Completing the strand groove of a fimbrial protein

A groove between two β-strands poses a double chemical problem: its edges present backbone groups that need hydrogen-bond partners, while its floor presents side chains that a ligand must match in shape and polarity. Here the groove belonged to a fimbrial protein from Gammaproteobacteria, and a 68-residue minibinder laid its third strand along it, with a helix alongside. All structures and binding outcomes were computed, and none was measured.

Target sequence: MVRSAKPLSGVALACVLVSSGIQAADTAEVNFTAQISDGTCDVQLSQSSLQFGIHKAVDFQSGATVAMLPLTATVICSGATTPKMSVSGSTPYSDSTIFRDPGSVATGVGFMVRQDTGDIDLGSFYNPSQAVSNNVSFALSPVGNAGTPHNEPFLLGLVRAGIESVTPGAVKSTLTFTVSFD

Starting binder sequence: MKREETLEEVEDGYIKTITTDDGVSFRLTIIAYIYESEGDELSDEEYEEAEEQYEKERKEFLEEVKNQ

Each mutant was made from the running best, initially the starting binder, and compared with it. Residues belong to the binder unless identified as the target's.

R27F scored level with the starting binder and was not kept. The arginine, on the binding strand, had rested against target T174, whereas the phenylalanine lay against target T176, exchanging one threonine surface for another.

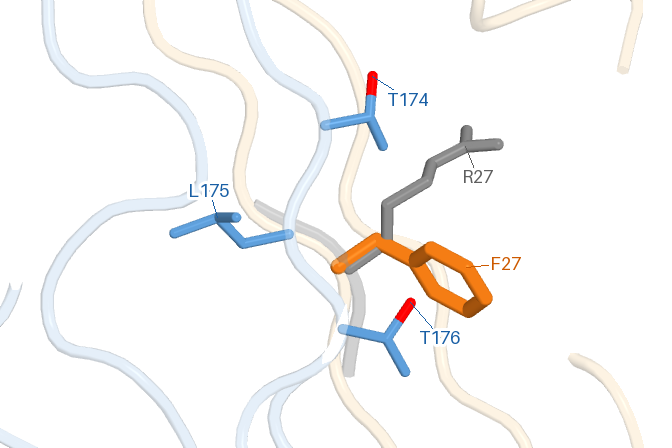
R27F beside target T174 and T176, with the old side chain gray, the new one orange and target residues blue. Here and below, any dashes link polar atoms that lie close in one sampled model; the description keeps to bonds found in a majority of the models.

E51I+L62S also left the ranking essentially unchanged. In the helix, isoleucine touched target I54 as the glutamate had, while serine gave up only a glancing contact with target S49. Neither edit was retained.

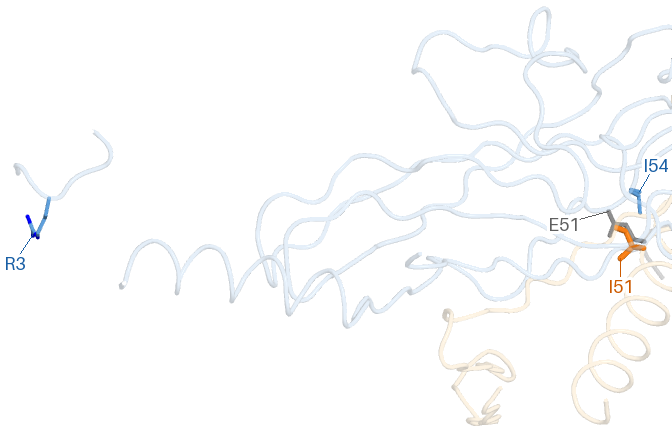
E51I with target R3 and I54.

The calculation disfavored E11I+I30R. I30 had reached from the strand into a hydrophobic cluster of target L50, F52, F111, L156 and L175. Arginine kept the backbone bond to target S173 but met only the aromatic members of that cluster. Burying a charge there was the likely cost, although the loop edit, which brought I11 against target Q51, was not tested separately.

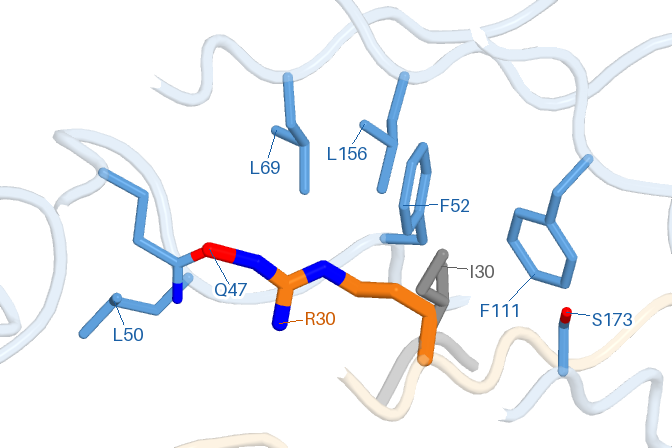
I30R among target L50, F52, F111 and L156.

A32L+V65T scored below the running best. The strand alanine had fitted against target F111 and L158, and leucine additionally reached target H55 and V171. Helix position 65 grazed target T174 before and after. The added contacts may have reflected crowding of a shallow pocket, but the threonine could also have contributed.

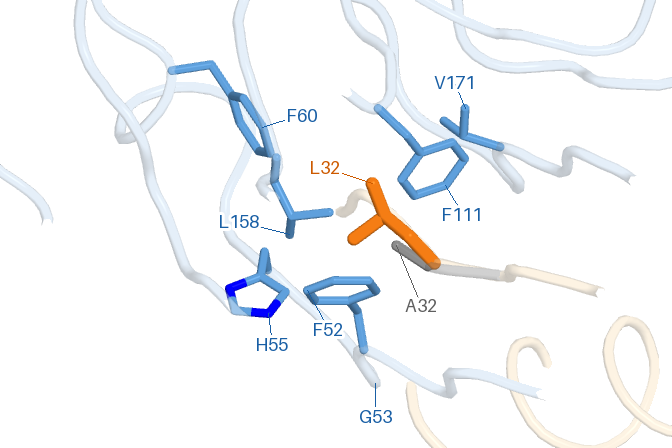
A32L with target H55, F111, L158 and V171.

Y35P+V65F was favored by the calculation and became the running best. In the loop after the strand, proline stayed against target I54 but lost the tyrosine's contacts with target H55 and K56 and its backbone bonds to target H55 and A57. Meanwhile F65 settled onto target T174, which valine had only brushed, and L42 reached target K56. A stiffer loop or fuller helix packing may have outweighed the lost bonds; the pair did not distinguish these explanations.

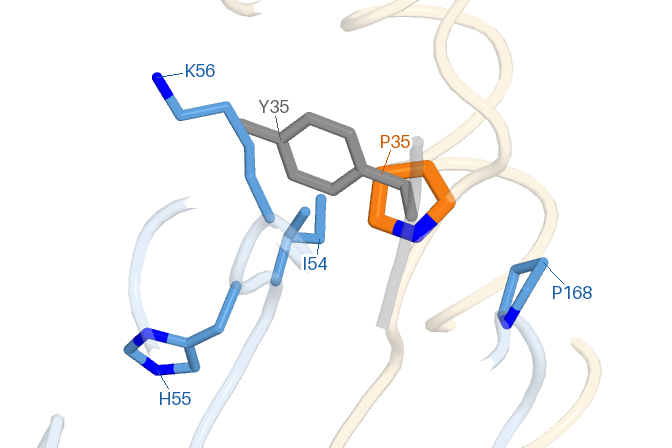
Y35P beside target I54, H55 and K56.

D22V+I34L scored about the same as this new running best and was set aside. At one end of the strand, loop position 22 progressed from marginal contact to a backbone hydrogen bond with target F181. At the other, leucine reproduced the isoleucine's contacts with target A57, F60, V109 and P168, suggesting that this patch accepted either aliphatic shape.

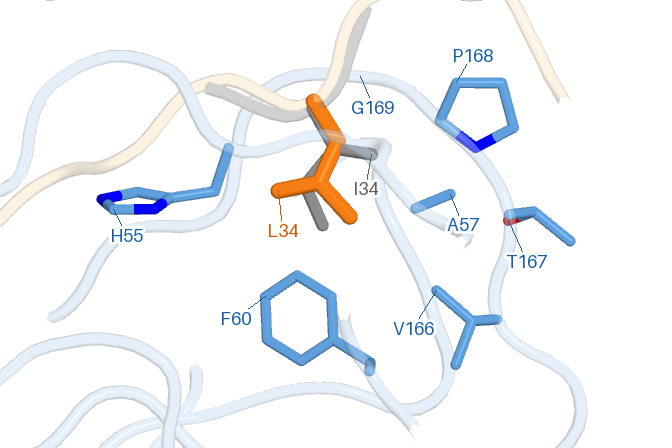
I34L with target A57, F60, P168 and G169.

G13A was neither favored nor disfavored. The loop glycine had skimmed target S48, and alanine made contact with target L50, but this small nonpolar addition brought no evident benefit, and glycine stayed.

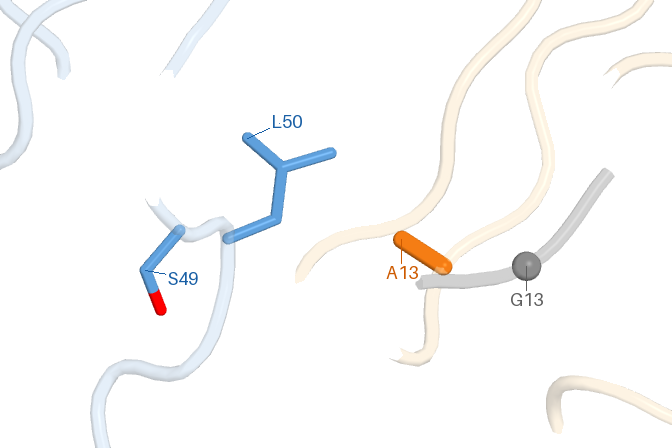
G13A near target S49 and L50.

E11R likewise scored level and was not carried forward. The loop glutamate had no persistent partner, whereas arginine donated a hydrogen bond to the backbone of target S48. Such a peripheral bond probably offered little over one to water.

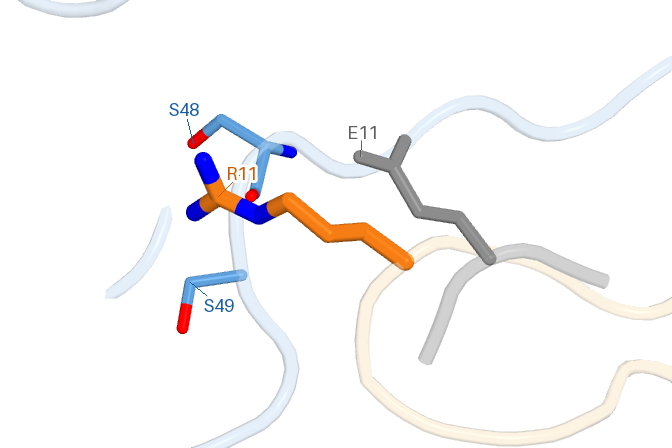
E11R near target S48 and S49.

A50L was disfavored by the calculation. The helix alanine had sat closely against target I54, yet the larger leucine hardly reached it. Contact with target K56 also passed from L42 to P35, and E64 gained a salt bridge to target K172. The extra bulk plausibly shifted the helix away from a fit that a methyl group allowed.

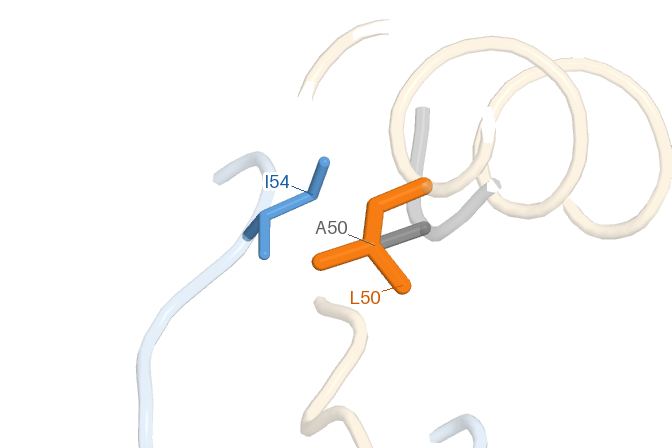
A50L beside target I54.

I15V+F26I scored above the running best, and both edits were carried forward. On the binding strand, I26 retained contact with target V43 and L45 and the backbone bond to target F177, while trading side-chain contact with that phenylalanine for target Q44. On the neighboring strand, V15 withdrew from target F32 and only grazed target S48, and T29 regained a hydrogen bond to that serine's backbone. A β-branched residue at 26 may have seated the strand better, though either edit could have helped.

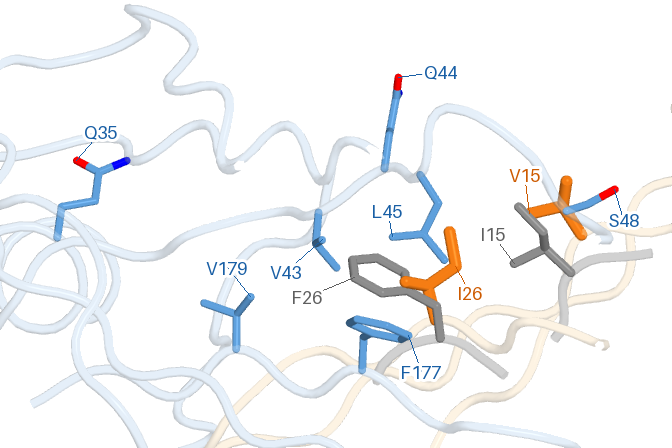
I15V+F26I with target V43, Q44, L45, S48 and F177.

I26F+R58L scored below the running best. The restored phenylalanine lost contact with target Q44, while helix position 58 touched target Q51 as either arginine or leucine. This agreed with a preference for isoleucine at 26 without proving it, since the helix had also lost a charge.

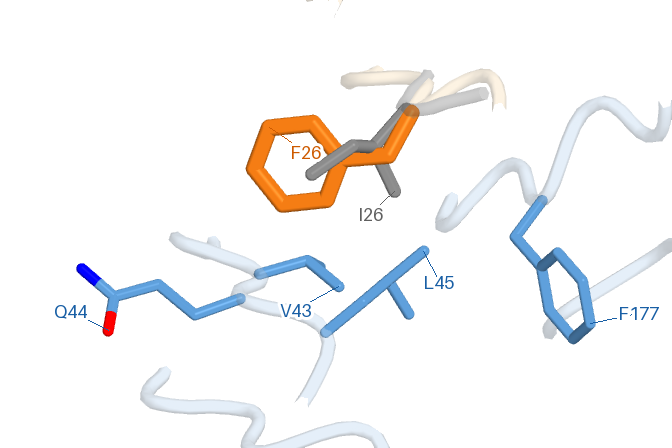
I26F with target V43, Q44, L45 and F177.

I31N made no appreciable difference to the ranking and was dropped. Asparagine lost the isoleucine's contact with target K172 but preserved the backbone bonds to target L50 and F52. This strand position apparently contributed mainly through its backbone.

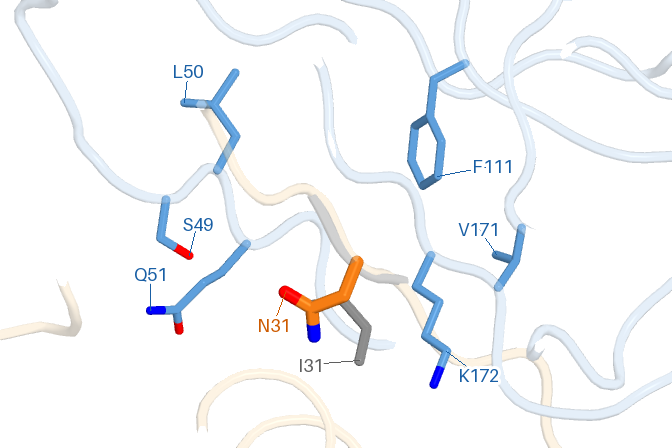
I31N with target L50, Q51 and K172.

R27F, made again in the current background, was favored by the calculation and became the running best. Arginine had touched target T174 and T176 and hydrogen-bonded to the latter; phenylalanine simply lay against target T176. Elsewhere, V24 gained contact with target F181, and the T29 backbone bonded to target S49. The local contacts did not explain why a previously neutral edit now helped.

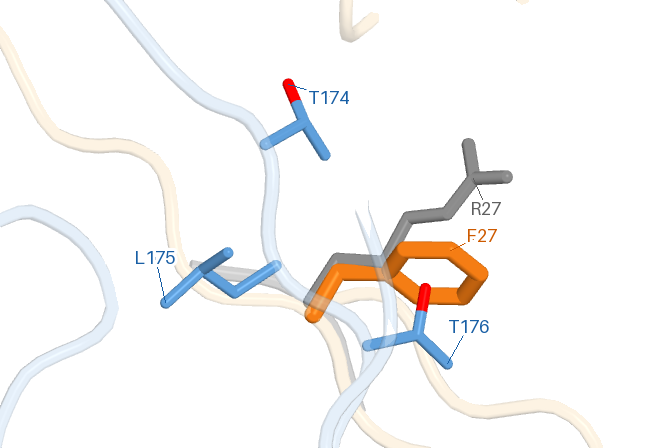
R27F beside target T174, L175 and T176.

L28V scored on a par with the running best, so leucine remained. The shorter strand residue no longer reached target L71 but still met target L45, S48, S49, L50 and F177, which seemingly provided enough burial.

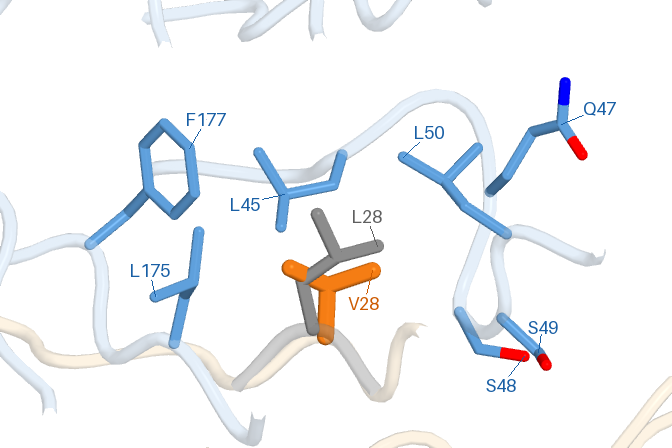
L28V among target L45, S48, L50 and F177.

For I31V+E64D the calculation showed no preference, and neither edit was kept. Valine preserved the strand's backbone bonds but lost contact with target K172, and the shorter helix aspartate lost the salt bridge to it. E57 paired with that lysine instead, perhaps compensating.

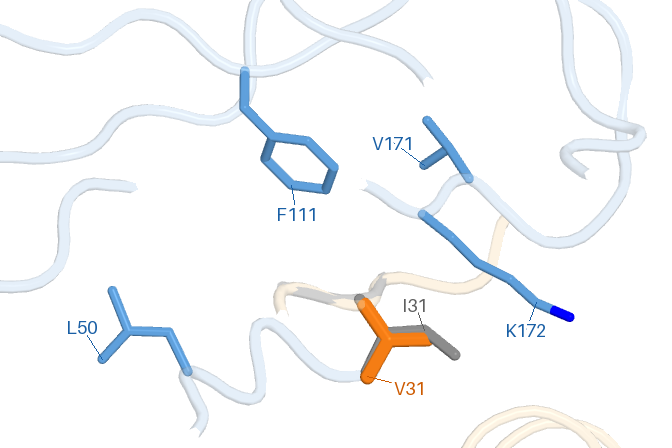
I31V with target L50, V171 and K172.

Y33F+E64P scored far below the running best. On the strand, phenylalanine kept the tyrosine's backbone bonds to target G53 and H55 and its contacts with target G169 and A170, and added target I54. Proline removed the salt bridge from position 64 to target K172, while F65 left target T174 and T29 lost its bonds to target S49. Because loss of that bridge had been tolerated with aspartate, distortion of the helix by proline was the likelier cause, although Y33F was never tested alone.

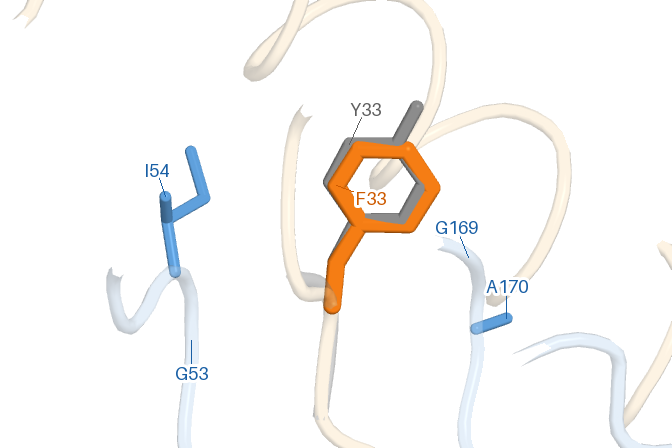
Y33F with target G53, I54, G169 and A170.

F27K scored level with the running best and did not replace it. Lysine touched target T174 as well as target T176 and hydrogen-bonded to the latter, much as arginine had. An aromatic ring therefore seemed unnecessary here, and the contacts left unexplained why lysine matched phenylalanine when arginine in this background had not.

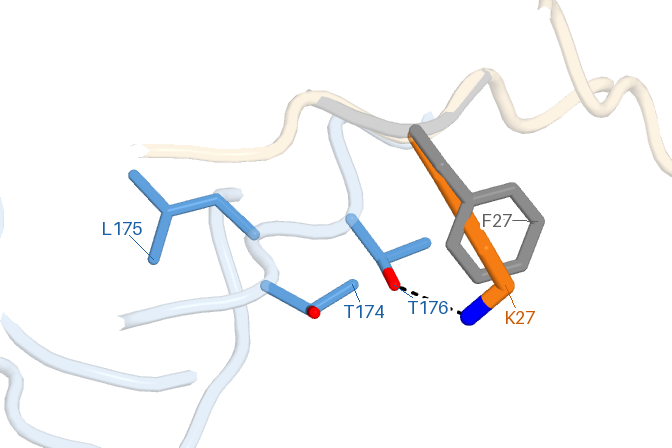
F27K beside target T174 and T176.

The best design overall carried I15V+F26I+R27F+Y35P+V65F. It scored far above the starting binder, and its interface was predicted with confidence.

Final binder sequence: MKREETLEEVEDGYVKTITTDDGVSIFLTIIAYIPESEGDELSDEEYEEAEEQYEKERKEFLEEFKNQ

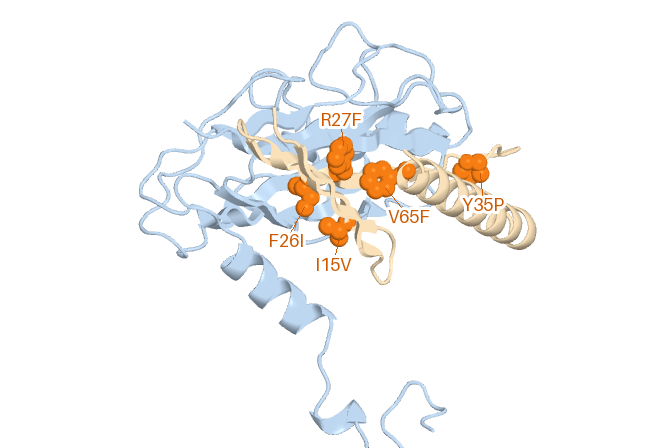
The final complex, with the target pale blue, the binder pale orange and side chains that differ from the start as orange spheres.

The predictions favored a binder whose strand, from V24 to Y33, paired its backbone with the groove edges and turned alternate, nonpolar side chains inward. The preferred set had valine at 24, probably isoleucine at 26, leucine or valine at 28, isoleucine at 30 and a small alanine at 32, followed by isoleucine or leucine at loop position 34. Positions 27 and 31 accepted both polar and nonpolar residues, while T29 supplied hydrogen bonds to target S48 and S49. Beyond the strand, the calculation favored alanine at 50 against target I54, and P35 together with F65. The features to avoid were extra bulk at 50 and, on the less direct evidence of paired edits, a buried charge at 30, a large side chain at 32 and proline at helix position 64.